Designing a minibinder against an M67 family metallopeptidase

The target is an M67 family metallopeptidase from the FCB group.

Target sequence: MIDTGDRKTIRNPQKHDTDAKTSGYESDISMIVRISRTLQDAITGHAMAEYPYECCGYITGTDNSATWTAHRSRNIQNELHADDPVRYPRDARTAYVFDPESMERLLGGVFDDPNTRVVGLYHSHPDHPAYFSEKDSEEALTGWFDPEPFYFVVSVEAKDVRDIRAFRWLKEKDRFEMLKVEIVG

Starting binder sequence: MRTKEEIRKEFDAYKKEGVEIHKKQIANKTEHPDDEEGKEPRKLMKILNAEKKAVREKLKALKAEYAALQ

Folding the sequences together gives this model.
């Protein structure tokens, strides 16, 4: 259950702009996650299809990201809002909730294939940057995940993808870290 | 000594439990700014979150046990 109502325009700029020889610049580069064009197309296609509403889903695969496959979930936030707008004051433009059937698939993962697991989740931010809010972090740490998957956020505006970012928990730093997404192939 | 079938049945049972917790989380969801200590929806959500996490950990362990059998 994720609340994304705290949309912020903050994009973490790279702070290592100085090109000193000490290479602190390169050692400070955020981690990179490499994904296939097929996965990128699946996630961004889902985000564009649901615009102006948030999409959501999960990703399965092995340690080799070339195997990663997206699975769409139905975002039921609009149904919750329509049924009880006092309890659920946001609609799907700014929030998402996985439907129970896709949650069942997410929890079960790919049980019949011992080499595959749920490696990530994704959702979109229509008309907002691809940030990971404090509420997203809290939900990820307390209610949603084991193991520590990648979280992909897709920024989409007027059915155009503006950005895709990934986030992952770093135990050593006790925080989520943003990763740059690179496309392979 | 457990068979693959016994592990799968337990896995399926915990998966169903996780879905029921998710449904309870949906029913209990609130975005009230004045949600504070002592309010039943917030206390229940913390309990449900912990229960769902425990279910996920159990599912992970069962999958690992299943994969360890040939």

All structures and outcomes here are computed predictions, with no affinity measurements behind them.

What happens when the starting binder takes H22Y, K29Y and R56Y together? The trial is predicted to strengthen binding, and this design becomes the incumbent, the best so far. In the binder's first helix, Tyr22 keeps the histidine's hydrogen bond to the backbone of target Phe98 and its contact with Met103, while trading Trp144 for packing against Met1, Phe98 and Pro100. In the binder's loop, Tyr29 stays against target Tyr88, leaves Val97 and adds a backbone hydrogen bond to Arg87. In the second helix, Tyr56 lies against target Trp144 and Phe145, giving up the arginine's backbone hydrogen bond and its contact with Asp146. Aromatic rings plausibly suit these largely nonpolar patches, but no single substitution can claim the gain.

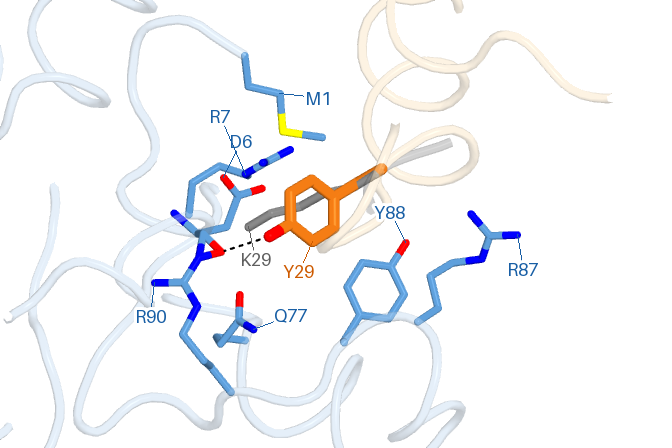
K29Y near target Arg87, Tyr88 and Arg90, with the old side chain gray, the new one orange and target residues blue. Only one of the repeated predictions is pictured each time, with dashes for its possible hydrogen bonds; the text counts only contacts that most of the models share.

How does K15W fare in the first helix? It is expected to reduce affinity sharply. Binder Lys15 rests against target Glu104 and Leu107, whereas the tryptophan variant has no reliable docking arrangement. A slender, flexible chain with a positive tip may fit beside this glutamate where a rigid indole cannot.

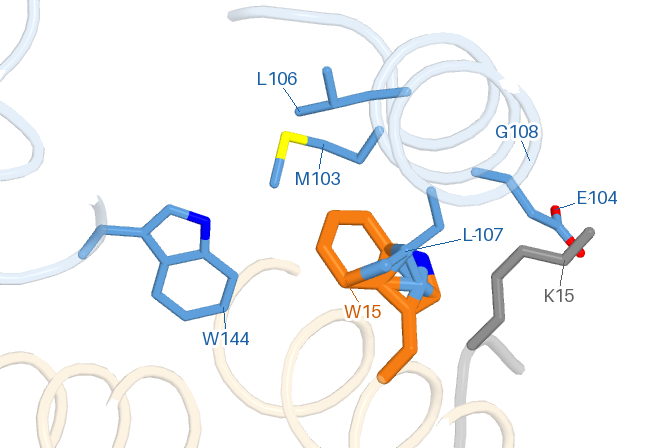
K15W with target Glu104, Leu107 and Gly108.

What does L59Y do in the second helix? Predicted binding is essentially unchanged, so the incumbent stays. Tyrosine touches target Leu107 just as leucine does, while the binder shifts and its Leu62 meets target Phe111. The larger ring finds no new partner of its own.

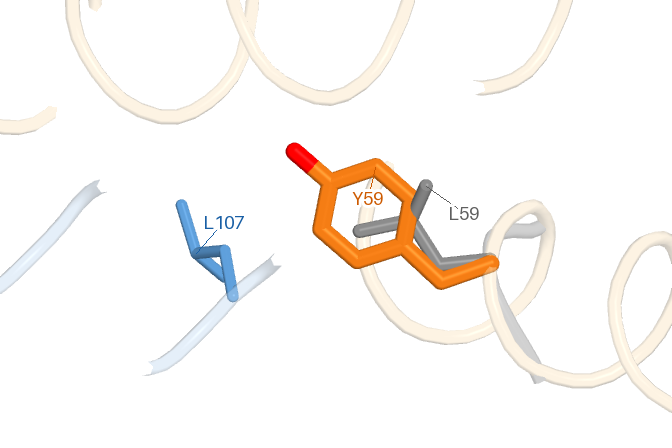
L59Y beside target Leu107.

What follows from Y22D? The modelled interface deteriorates severely. Binder Tyr22 sits among target Met1, Phe98, Pro100 and Met103, and with aspartate no dependable pose emerges. A short, charged side chain probably cannot fill this nonpolar site or donate the hydrogen bond to the Phe98 backbone.

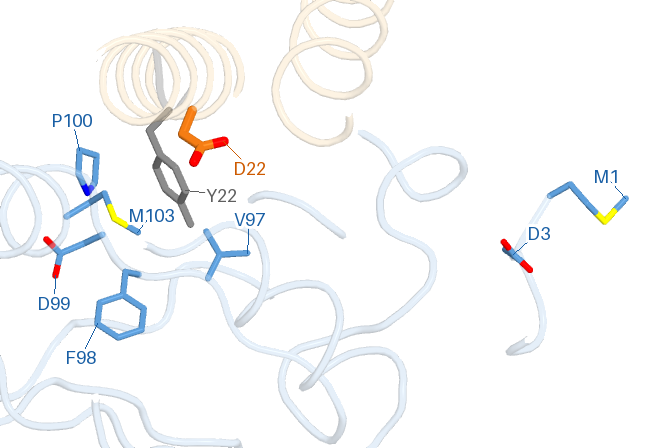
Y22D with target Met1, Phe98, Pro100 and Met103.

And Y22T at the same position? This is predicted to weaken binding greatly. The binder docks differently, with Thr22 against target Leu107 and away from all the tyrosine's partners. Threonine has a hydroxyl, but presumably holds it too close to the helix to reach Phe98.

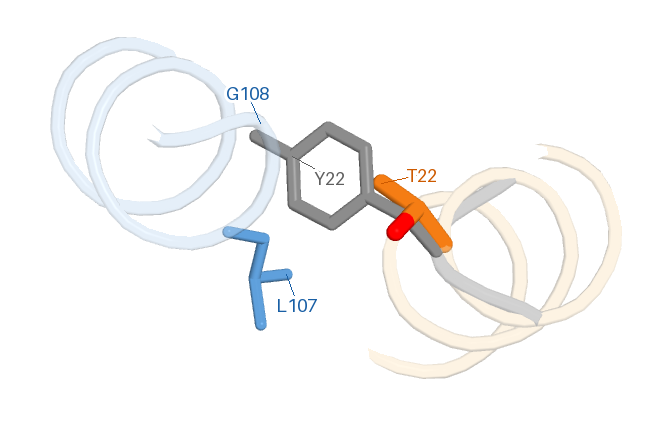
Y22T near target Leu107 and Gly108, with the old binder laid onto the new pose.

What about Y22F, which removes only the hydroxyl? Expected affinity falls steeply, and the binder has no convincing placement. Phenylalanine keeps the ring but cannot hydrogen-bond to the backbone of target Phe98, as both histidine and tyrosine do. Taken together, these variants suggest that position 22 needs a ring's reach combined with a hydrogen-bond donor.

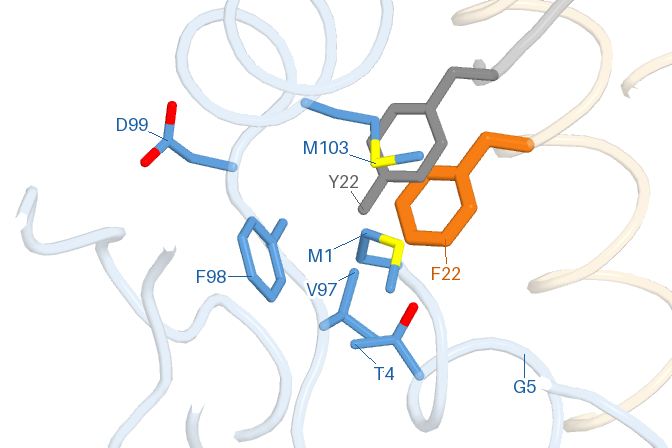
Y22F with target Met1, Phe98 and Met103.

What comes of E37N in the binder's loop? The modelled interface improves, and the substitution joins the incumbent. Neither glutamate nor asparagine touches the target consistently. The pose shifts, bringing binder Lys15 against target Gly108 and binder Tyr29 against target Arg87. Removing a charge might alter how the loop settles, but the residue's own contacts do not explain the gain.

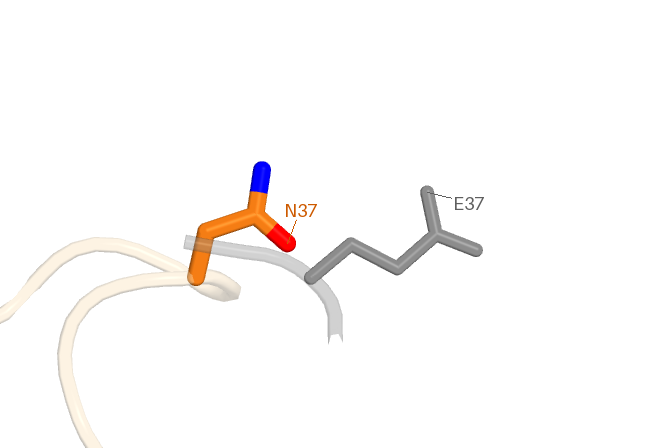
E37N, with the old binder laid onto the new pose and no target residue close enough to draw.

How does E57Q, in the second helix, compare? It makes no appreciable difference to predicted affinity and is set aside. Binder Glu57 only grazes target Trp144, and glutamine has no lasting contact, although binder Tyr29 picks up target Thr4. The charge at this peripheral position appears to matter little.

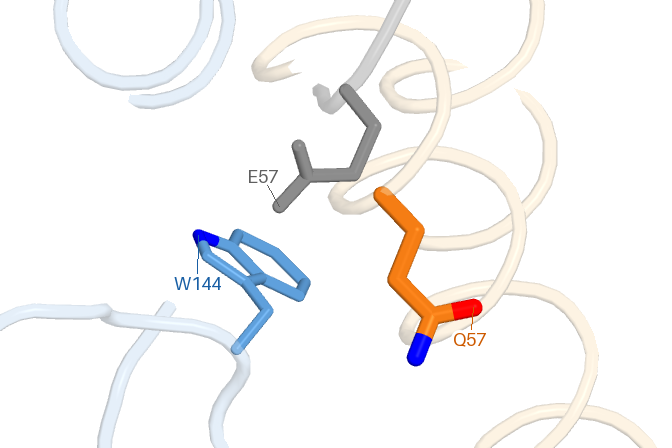
E57Q near target Trp144.

What is the effect of A27W, near the end of the first helix? It is predicted to weaken binding, so alanine stays. Both residues hydrogen-bond through their backbone to target Arg87, and the tryptophan also leans on that arginine as the pose shifts. The added contact may not repay the adjustment needed to house so large a ring.

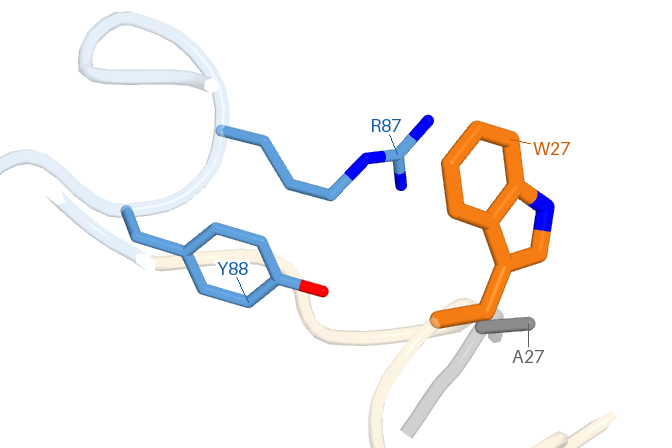
A27W with target Arg87 and Tyr88.

Where does K53N leave the design? The modelled interface is about as good as before, and the incumbent stands. Like the lysine, binder Asn53 lies against target Trp144, and it adds a hydrogen bond to the backbone of Gly143. Such a bond may merely replace one with water, yielding little net benefit.

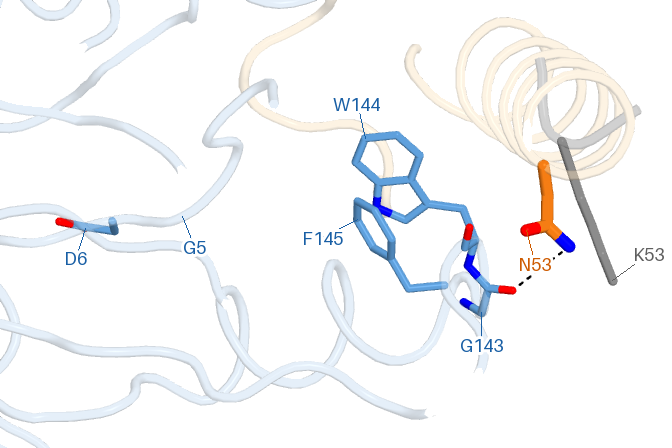
K53N with target Gly143, Trp144 and Phe145.

What happens when Y56R restores the original arginine? Expected affinity holds level, and tyrosine is retained. Binder Arg56 keeps the contacts with target Trp144 and Phe145 and adds a hydrogen bond to the Gly143 backbone. Nearby contacts are reshuffled: binder Val55 gains target Trp144, for example, while binder Leu59 loses target Leu107. This reversal suggests that the first trial's gain owes more to position 22, position 29 or both.

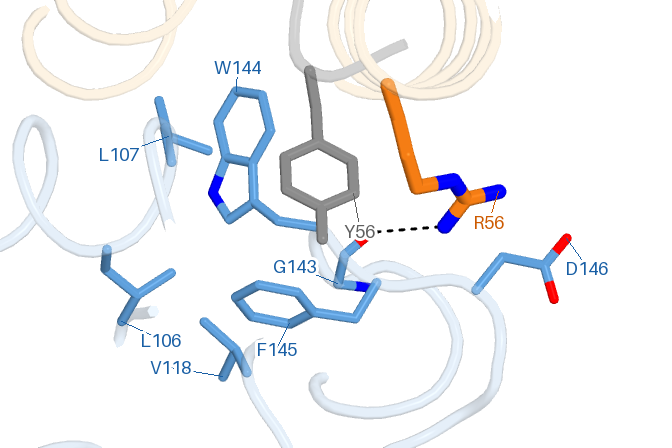
Y56R with target Gly143, Trp144 and Phe145.

How does the first helix respond to F11V? Predicted binding hardly moves, and the substitution is not kept. Binder Phe11 covers target Gly108 and Phe111, while valine, in a shifted pose, touches only Phe111. A smaller nonpolar group seems sufficient here.

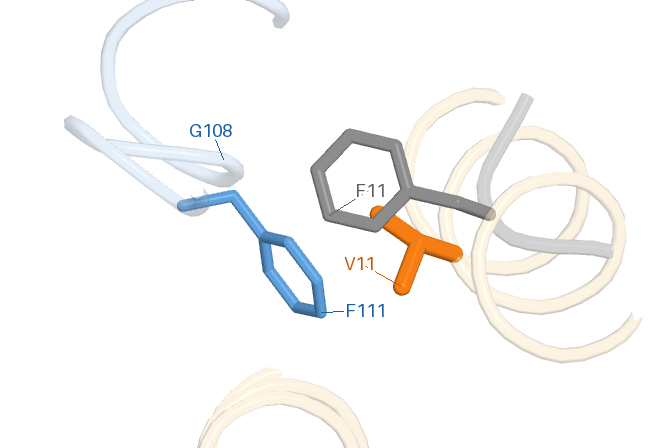
F11V with target Gly108 and Phe111.

What does L59R bring? It is expected to reduce affinity and is dropped. Binder Arg59 still touches target Leu107 and adds a hydrogen bond to its backbone, but binder Tyr56 loses target Phe145. Since leucine and tyrosine perform alike here, the likely cost is placing a charge against a hydrophobic surface.

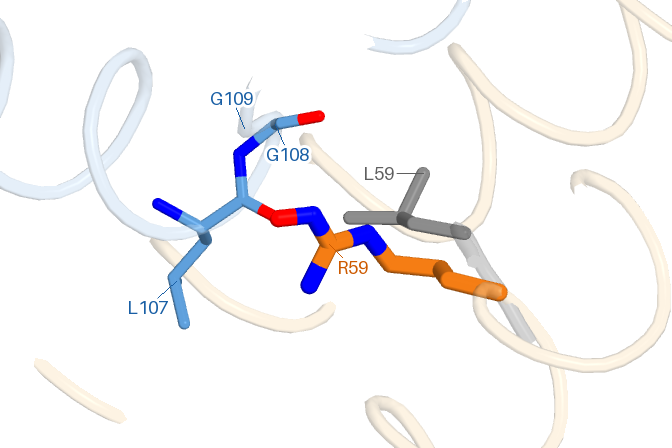
L59R with target Leu107 and Gly108.

How does Y22T behave now that the incumbent carries Asn37? Again the modelled interface deteriorates badly. The binder adopts a different pose, with Thr22 on target Leu107 and the tyrosine's contacts with Met1, Phe98, Pro100 and Met103 gone. The loop substitution does not appear to lessen the dependence on position 22.

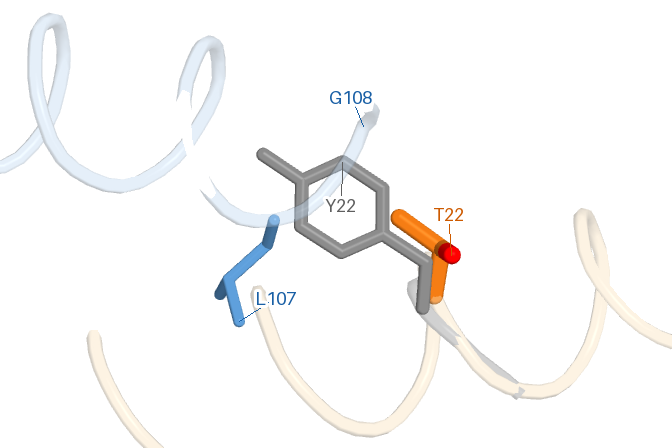
Y22T beside target Leu107 and Gly108, with the old binder superimposed on the new pose.

What does Y56K change? Predicted affinity is much the same, so Tyr56 remains. The binder's lysine keeps target Trp144, drops Phe145, hydrogen-bonds to the backbones of Gly143 and Trp144, and forms a salt bridge with Asp146. As the pose shifts, binder Lys53 and Leu59 lose their contacts with target Trp144 and Leu107, respectively, while binder Ile21 and Tyr22 reach Trp144. This target loop seems to accept aromatic packing and polar bonding about equally.

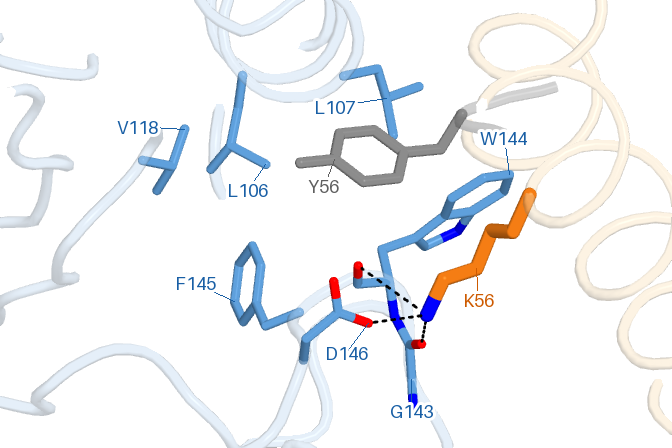
Y56K with target Gly143, Trp144 and Asp146.

And F11W? The modelled interface neither improves nor deteriorates noticeably, leaving the incumbent in place. Binder Trp11 touches target Gly108 and hydrogen-bonds to its backbone, but gives up the phenylalanine's contact with Phe111. The exchange appears to be an even one.

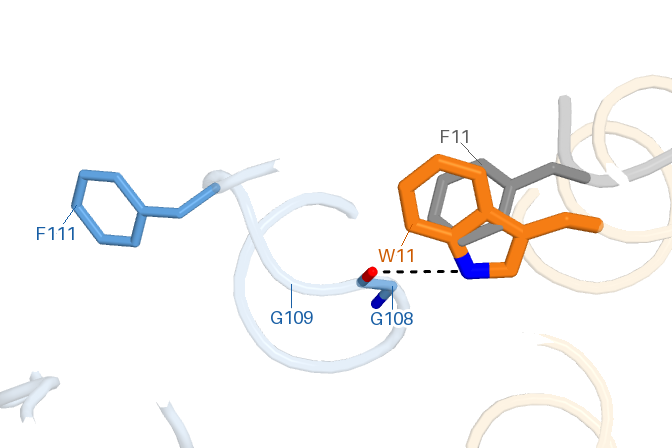
F11W with target Gly108 and Phe111.

What results from K52F in the second helix? It is expected to enhance affinity, and Phe52 enters the incumbent. Binder Lys52 touches only target Trp144, whereas phenylalanine nestles against Met103, Leu107 and Trp144. An uncharged ring probably buries this hydrophobic cluster better than lysine can. Elsewhere, binder Ile26 and Tyr29 gain target Ile2, and binder Lys15 moves from target Gly108 to Leu107.

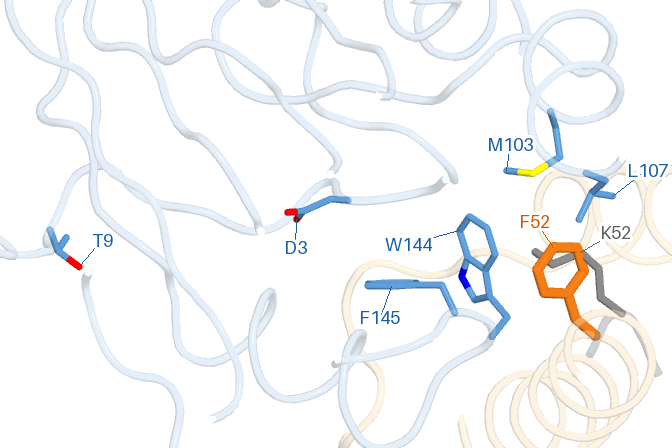
K52F with target Met103, Leu107 and Trp144.

How do F11M, I26W and E31W fare together? They are predicted to weaken binding drastically, and none is kept. Binder Met11 only brushes target Phe111 and Asp112, where phenylalanine covers Gly108 and Phe111. Binder Trp26 keeps target Val97 but exchanges Ile2, Leu80 and the backbone hydrogen bond to Tyr88 for Ile76 and Pro100. Binder Trp31 abandons target Pro89 and the glutamate's salt bridge with Arg90, landing by Lys135 and Glu138. The pose shifts, and binder Tyr22 loses target Met1 and Pro100. Position 11 tolerates other substitutions, so the two tryptophans are the likelier causes, though this trial cannot separate the three.

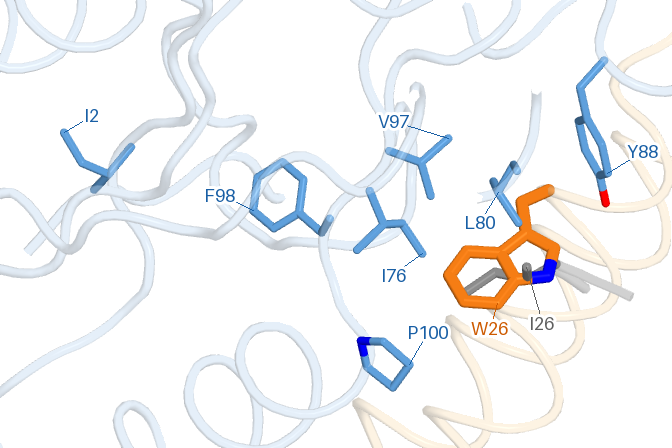
I26W with target Ile2, Ile76, Leu80, Val97 and Pro100.

The best design overall carries H22Y, K29Y, E37N, K52F and R56Y. It has a confidently modelled interface and is predicted to bind far more strongly than the starting binder.

Final binder sequence: MRTKEEIRKEFDAYKKEGVEIYKKQIANYTEHPDDENGKEPRKLMKILNAEFKAVYEKLKALKAEYAALQ

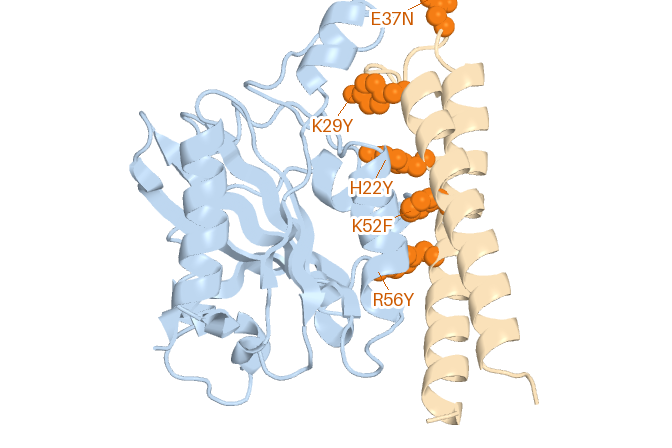
The whole final complex, with the target pale blue, the binder pale orange and side chains that differ from the start as orange spheres.

The predictions favor, above all, a ring with a hydrogen-bond donor at binder position 22. Tyrosine there packs among target Met1, Ile2, Phe98, Pro100 and Met103 and bonds to the backbones of Met1 and Phe98. They also favor phenylalanine over lysine at 52, against target Met103, Leu107 and Trp144, a slender lysine at 15 beside target Glu104, and an uncharged side chain at 59 on target Leu107. Asparagine is preferred to glutamate at 37, for reasons that remain unclear.

The favored design also sets Ile26 against target Ile2, Leu80 and Val97, Tyr29 against target Tyr88, and Glu31 in a salt bridge with target Arg90, although none of these is tested alone. At the other end, binder Arg8 pairs with target Asp112, and binder Lys63 and Tyr66 pack against target Phe111, all unchanged throughout. Binder positions 11, 53, 56 and 57 tolerate the single substitutions tried.

The predictions argue against aspartate, threonine or phenylalanine at 22, tryptophan at 15 or 27, arginine at 59, and the combination of F11M, I26W and E31W. Extra bulk or an extra hydrogen bond is not enough on its own: the models favor side chains that cover the target's nonpolar patches while preserving the hydrogen bond to the backbone of its Phe98.